Designing a minibinder against a winged helix-turn-helix regulator

The target was a winged helix-turn-helix transcriptional regulator from an unclassified Bradyrhizobium, possibly just one domain of it. Its site was a largely helical surface, with strands and loops contributing, that mixed aliphatic, aromatic and charged side chains.

Target sequence: MRFGDLRERLGDVSPALLTDRLNALIEAGVVQRAVLPAPFNAQVYELTETGRAIQPAIRELIRWGGRFLFPMRKGEAFEPDWVLLALEAIARRTAVPQCRIGLRIPYPGGSAGFIIEGGSEGTRIAKGQSSGIAAIEAQFDILLQILGRHLPLDEAVASGAAKIEGSSQTLRRLPSLFELATAKR

The starting binder had 68 residues and met this site with two helices: HGKITPEELNNLYYQLFVSAIKVASALRDVQDGDGKDANEKIMKLVIALDPLAKVLAKFYEVFKDAMQ

This is the structural model for those sequences.
């Protein structure tokens, strides 16, 4: 696939700008050219091992930026897909305790539901409403504080910052399902 | 000019959060690829990196000014 063809599929990005950015990433050793194996046998661009190593840094930027953004201000649009992506970005990829936990995030105009599953391959998150399992409801910034071990679950419940259903013992496992760096106090 | 307001700083945090999430999403798509849309996924990542880089450059200027 030619570079110009990709531009048409990706919208109004300047071809010169995109080429310049791509070349800079290749020169930096973040992106490389490769030939896909059969049956494709096409020349493509891919991330190098160095390029893939950026993921932990991106997780830290999400956590850091999130600390100052929430609670959401009145009139700001809520995007459940961003919450899903943020949670996936900090989810553990190694074995964690087997559990299922419901998560509800209220926002102006509604509530977003998620189901968190811990297991031998790590933590998985999907959009969905929970029923009959342990669940927690809180603003997203409160959830990040709990996941980062800056706010104990019991304190969040006592203050009314979080509401829970079902086993609190199960919900206390929630921070162990995620990989979130400890922030300075 | 040169002094950032609390409102401008908070908007910069918002831009950082959103741009970082978009980069994380693009990285995930590249990793999950089976090769068919590889170039499209890489180009989406390249596009997503630009807003993040701009936000980080702005933070650098803010911190540099605060240190003077």
């Amino acid at each position: 696939m030619r570079f110009g063809d990709l531009r048409e599929r990706l919208g109004d990005v300047s071809p010169a700008l995109l080429t310049d950015r791509l070349n800079a990433l290749i020169e930096a050793g973040v992106v490389q050219r490769a030939v896909l194996p059969a049956p494709f046998n096409a020349q493509v661009y891919e991330l190098t091992e160095t390029g893939r190593a950026i993921q932990p840094a991106i997780r830290e930027l999400i956590r850091w930026g999130g600390r100052f953004l929430f609670p959401m201000r009145k009139g700001e649009a809520f995007e459940p897909d961003w919450v899903l992506l943020a949670l996936e970005a900090i989810a553990r990829r190694t074995a964690v305790p087997q559990c299922r936990i419901g998560l509800r995030i209220p926002y102006p105009g509604g509530s977003a539901g998620f189901i968190i599953e811990g297991g031998s391959e790590g933590t998985r998150i999907a959009k969905g409403q929970s029923s009959g399992i342990a669940a927690i409801e809180a603003q997203f910034d409160i959830l990040l504080q709990i996941l980062g071990r800056h706010l104990p679950l019991d304190e969040a419940v006592a203050s009314g910052a979080a509401k829970i259903e079902g086993s609190s013992q199960t919900l206390r496992r929630l921070p162990s399902l995620f990989e979130l760096a400890t922030a300075k106090r | 000019h040169g002094k950032i307001t609390p409102e401008e700083l908070n908007n910069l945090y918002y831009q950082l959060f959103v741009s970082a999430i978009k980069v994380a999403s693009a990285l995930r798509d590249v990793q999950d690829g089976d090769g068919k849309d590889a170039n499209e996924k890489i180009m989406k990542l390249v596009i997503a990196l630009d807003p993040l880089a701009k936000v980080l450059a702005k933070f650098y200027e803010v911190f540099k000014d605060a240190m003077q």

All structures were modelled, and every gain, loss or preservation of binding was a computational judgment rather than a measurement. Each candidate was built on, and compared with, the best design so far.

1. Ile21Asp + Lys44Arg altered both helices. Binder Ile21 had rested against target Ile62, Trp82, Leu85 and Ala86, and binder Lys44 against target Leu10. The candidate was expected to be a far weaker binder and was dropped. No reliable complex emerged. Burying a carboxylate among nonpolar groups was a plausible cause, although neither substitution was tested alone.

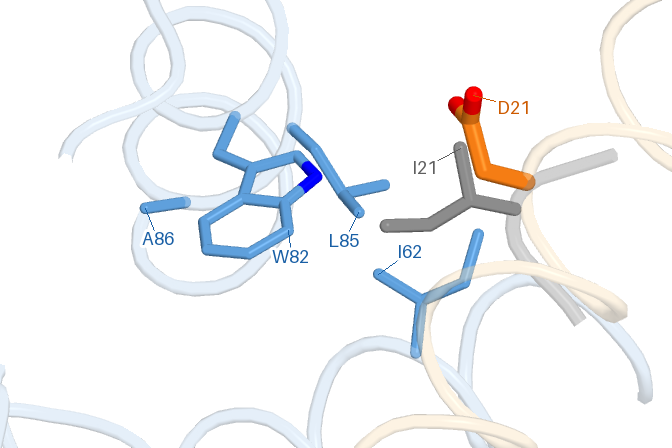
Ile21Asp beside target Ile62, Trp82, Leu85 and Ala86, with the old side chain gray, the new one orange and target residues blue. Dashes in these pictures mark polar contacts in a single prediction; a bond that most other predictions lack is treated as absent in the text.

2. Leu16Phe enlarged a first-helix residue lying against target Leu61 and Trp64. It was predicted to weaken binding and was not kept. The ring added target Gly65, but binder Tyr13 lost target Trp64, suggesting that the extra bulk displaced a neighbor.

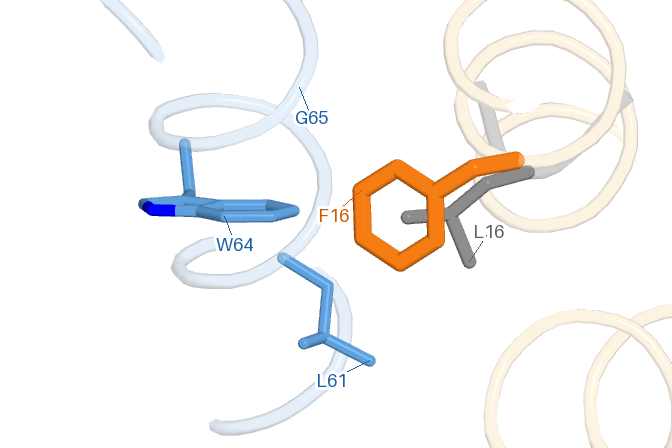
Leu16Phe with target Leu61, Trp64 and Gly65.

3. In Phe17Leu + Arg28Gln, the old phenylalanine had contacted target Ile62, Gly65, Gly66, Leu69, Phe70 and Phe140, while the arginine had formed a salt bridge with target Glu88. The pair was computed to be unfavorable and was discarded. Leu17 retained only Ile62 and Leu69, and Gln28 hydrogen-bonded to target Gln55 instead. Either the emptier pocket or the lost charge pair could have been responsible.

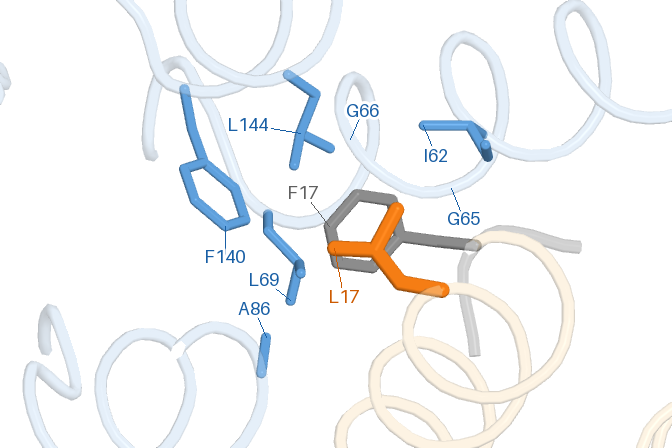
Phe17Leu with target residues including Ile62, Leu69 and Phe140.

4. Phe59Ile replaced a second-helix ring that leaned on target Trp64. It was predicted to be tolerated, with no clear gain, so the starting design stood. Isoleucine only grazed Trp64, implying that this aromatic contact was dispensable or offset by small shifts elsewhere.

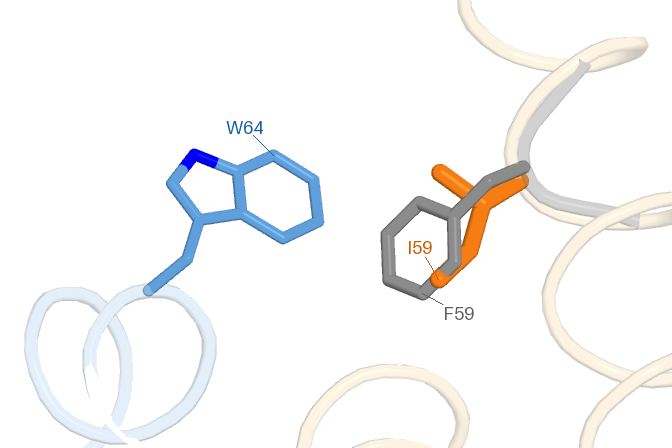
Phe59Ile near target Trp64, with the old binder laid onto the new pose.

5. Leu16Ile + Ala20Gln + Ala38Ser came next. Leu16 had touched target Leu61 and Trp64, Ala20 had just brushed target Ile58, Leu61 and Ile62, and Ala38 had met target Val44. The combination was predicted to be severely damaging and was set aside. Without a dependable pose the cause remained uncertain, though glutamine may have been too long for the space at position 20.

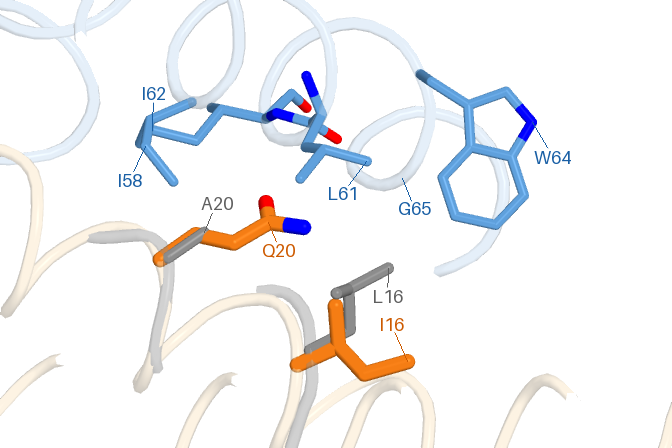
Ala20Gln and Leu16Ile with target Ile58, Leu61, Ile62, Trp64 and Gly65.

6. Leu16Ala + Ile47Lys removed the leucine beside target Leu61 and Trp64 and an isoleucine beside target Val13 and Leu18. This candidate was predicted to diminish binding and went no further. Ala16 scarcely reached Trp64, and Lys47 kept only Leu18. Reduced packing at position 16 was a likely contributor, but the effects were not separated.

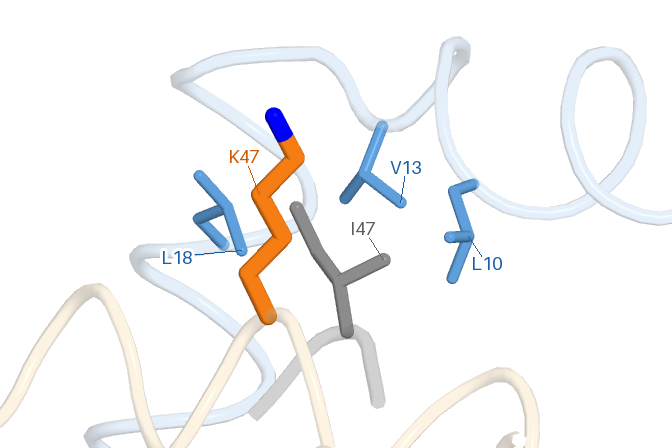
Ile47Lys with target Leu10, Val13 and Leu18.

7. Ala20Ser + Ile21Ser changed adjacent first-helix residues. The alanine had lightly touched target Ile58, Leu61 and Ile62, and the isoleucine had contacted Ile62, Trp82, Leu85 and Ala86. Together they were predicted to strengthen binding, giving a new best design so far. Ser20 settled against Leu61 and Ile62, and Ser21 kept Trp82 and Ala86. Binder Phe17 gained target Ala86, and binder Ala24 gained target Leu85. Perhaps a small, uncharged residue at position 21 let the helix sit closer, although neither serine could be credited alone.

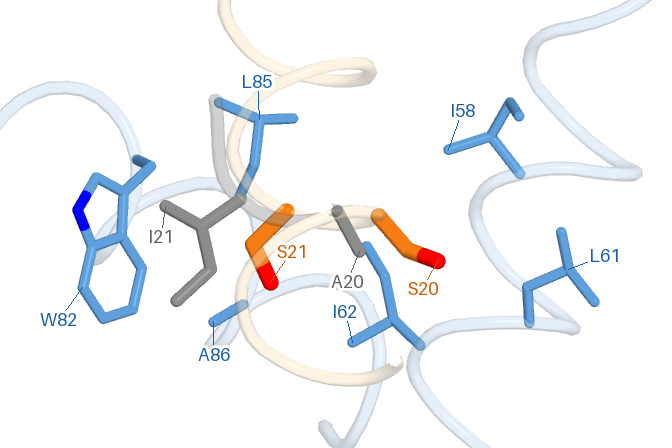
Ile21Ser and Ala20Ser with target Ile58, Leu61, Ile62, Trp82, Leu85 and Ala86.

8. Gln31Ile affected a first-helix residue that by then rested on target Arg52. It was computed to be favorable and was carried forward. Isoleucine kept Arg52 and added target Leu47 and Gln55. Its branched hydrocarbon probably suited the leucine and the nonpolar stems of the two polar residues.

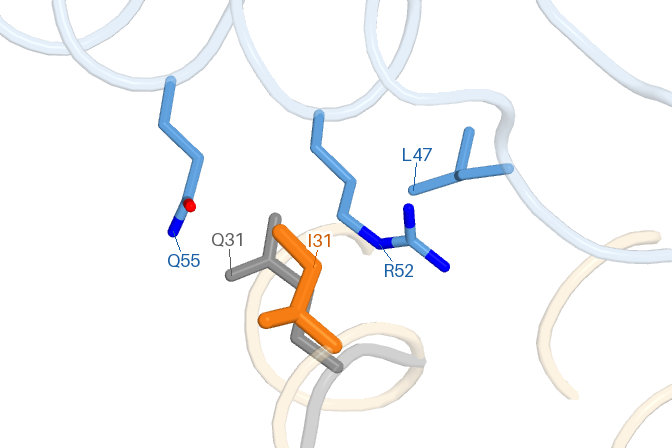
Gln31Ile with target Leu47, Arg52 and Gln55.

9. Tyr14Phe + Phe17Trp + Val46Thr followed. Tyr14 had touched target Leu69, Met72 and Glu76; Phe17 had filled the pocket including target Ile62, Gly65, Gly66 and Phe140; and Val46 had met target Leu18, Arg21 and Leu25. A large loss of binding was predicted, and none was retained. Phe14 traded Met72 and Glu76 for target Trp82, while Thr46 added target Leu22. Trp17 reached new partners but left both glycines, and binder Ser20 lost its packing. The larger ring may have pushed the helix aside, though the other substitutions could also have mattered.

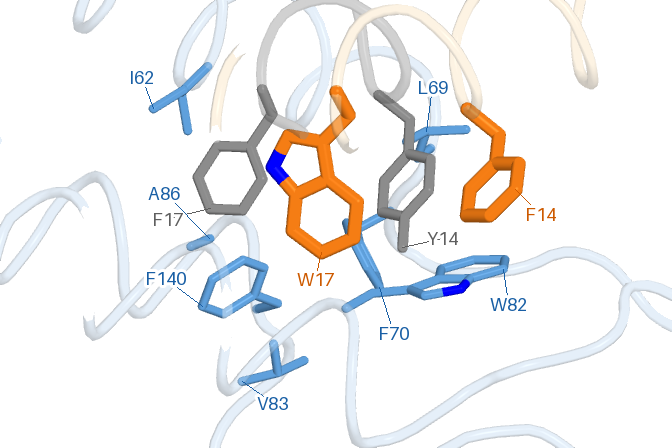
Phe17Trp and Tyr14Phe with target residues including Ile62, Leu69, Trp82 and Phe140.

10. Asn39Phe replaced a second-helix residue that lay against target Val44 and Tyr45 and hydrogen-bonded to the Tyr45 backbone. The result was expected to be a weaker binder, so asparagine stayed. The ring contacted target Phe3, Leu6 and Tyr45, but this packing apparently did not repay the lost hydrogen bond to the strand.

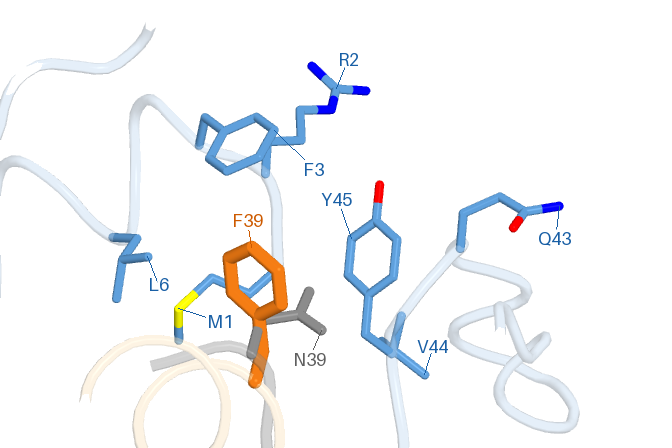
Asn39Phe with target residues including Phe3, Leu6, Val44 and Tyr45.

11. Ser25Leu changed a first-helix residue that hydrogen-bonded to the backbone of target Asp81 and touched target Trp82 and Leu85. It was predicted to be damaging and was rejected. Leucine contacted the same residues without the hydrogen bond, and its bulk may have fitted poorly so near the target backbone.

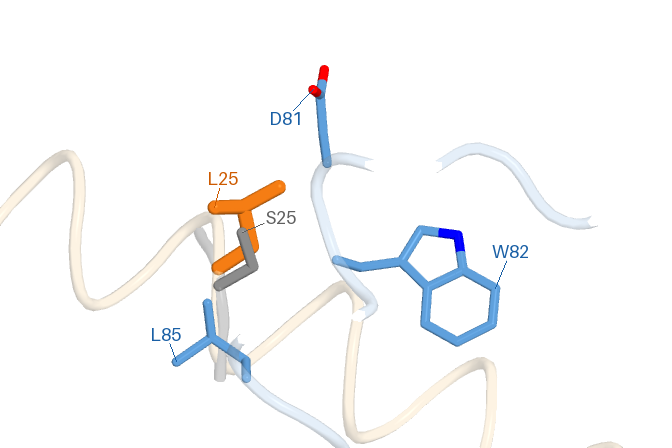
Ser25Leu with target Asp81, Trp82 and Leu85.

12. Ser25Ala + Ile42Met + Ile47Lys revisited that serine. In the second helix, Ile42 had rested on target Tyr45, Glu46 and Leu47, and Ile47 now lay on target Leu6 and Leu18. The set was predicted to boost binding, and all three were adopted. Ala25 fitted against target Asp81, Trp82 and Leu85, Met42 additionally reached target Val31, and Lys47 moved to target Val13. No substitution was isolated, but alanine's compatibility suggested that size mattered more than hydrogen bonding at position 25. Lys47 had also appeared in candidate 6, so its own contribution remained unclear.

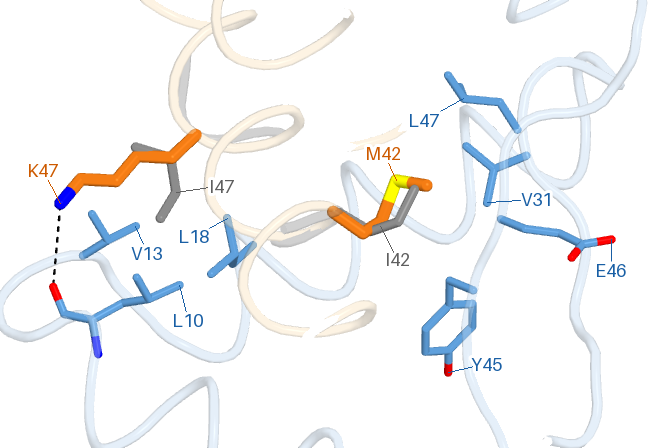
Ile42Met and Ile47Lys with target residues including Val13, Leu18, Val31, Tyr45 and Leu47.

13. Leu16Phe was tried again, with the leucine now against target Trp64 and Gly65. This time it was computed to be strongly unfavorable, and leucine remained. The ring added target Leu61, but binder Leu52 lost that residue and binder Phe63 lost Trp64. As before, phenylalanine seemed to crowd out its neighbors.

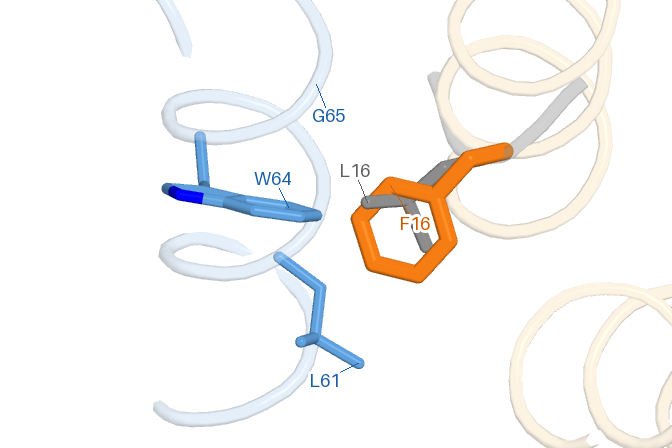
Leu16Phe in the later design, with target Leu61, Trp64 and Gly65.

14. Tyr13Leu removed a first-helix ring spanning target Trp64, Gly65 and Phe68. It was predicted to weaken binding greatly and was abandoned. Leucine kept the aromatic partners but not Gly65. Binder Phe17 also lost Gly65, and binder Asn10 lost its hydrogen bond to the target Phe70 backbone. The tyrosine probably helped seat this whole stretch of helix.

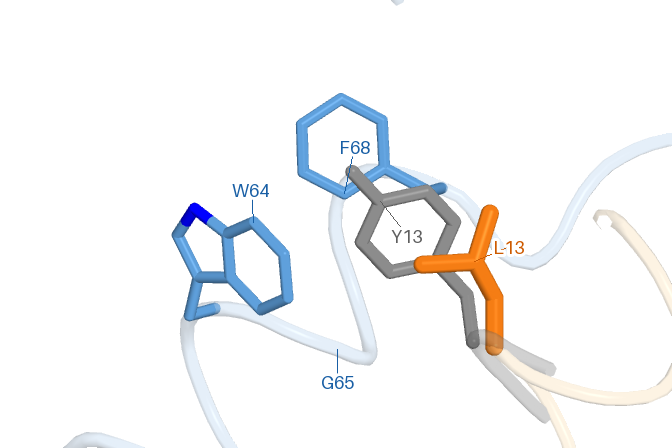
Tyr13Leu with target Trp64, Gly65 and Phe68.

15. Phe63Tyr added a hydroxyl to a second-helix ring touching target Trp64. Binding was predicted to be essentially unchanged, and phenylalanine was retained. Tyrosine made no persistent target contact, suggesting that this position contributed little.

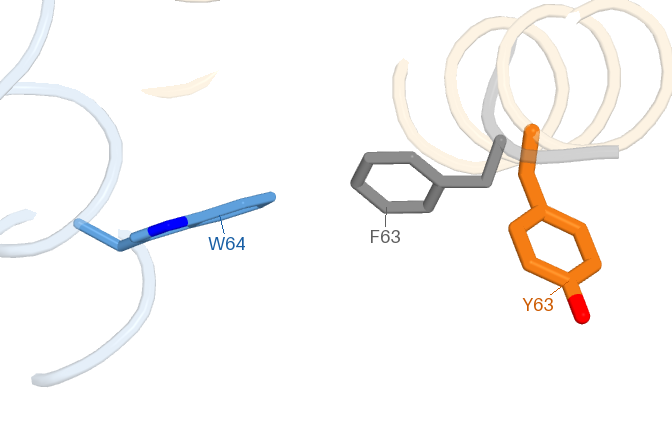
Phe63Tyr near target Trp64.

The best design overall was candidate 12, carrying Ala20Ser + Ile21Ser + Ser25Ala + Gln31Ile + Ile42Met + Ile47Lys. It had a confidently modelled interface and was expected to be a far stronger binder than the start.

Final sequence: HGKITPEELNNLYYQLFVSSSKVAAALRDVIDGDGKDANEKMMKLVKALDPLAKVLAKFYEVFKDAMQ

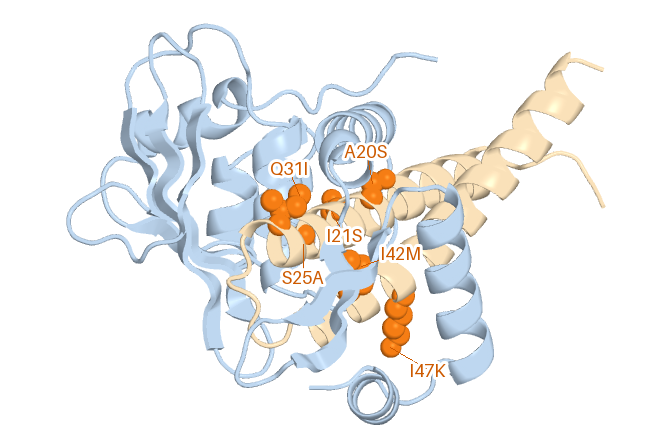
The whole final complex, with the target pale blue, the binder pale orange and side chains differing from the start as orange spheres.

Along the binder's first helix, the predictions favored Tyr13 against target Trp64 and Phe68, a medium-sized Leu16 beside it, and Phe17 in the pocket by target Ile62 and Gly65. They favored small, uncharged residues at positions 20, 21 and 25, facing target Leu61, Ile62 and Trp82, and a branched nonpolar residue at 31. Binder Arg28 kept its salt bridge to target Glu88.

On the second helix, they favored Asn39 for hydrogen bonding to the target backbone and accommodated Met42 against the strands. Binder Met43 and Val46 supplied further nonpolar packing, while positions 59 and 63 tolerated the changes tried.

The predictions argued against extra bulk at positions 16 and 25, leucine at 13 and phenylalanine at 39. Less certainly, because these came in combinations, they disfavored resizing Phe17, lengthening residue 20 or placing a negative charge at 21.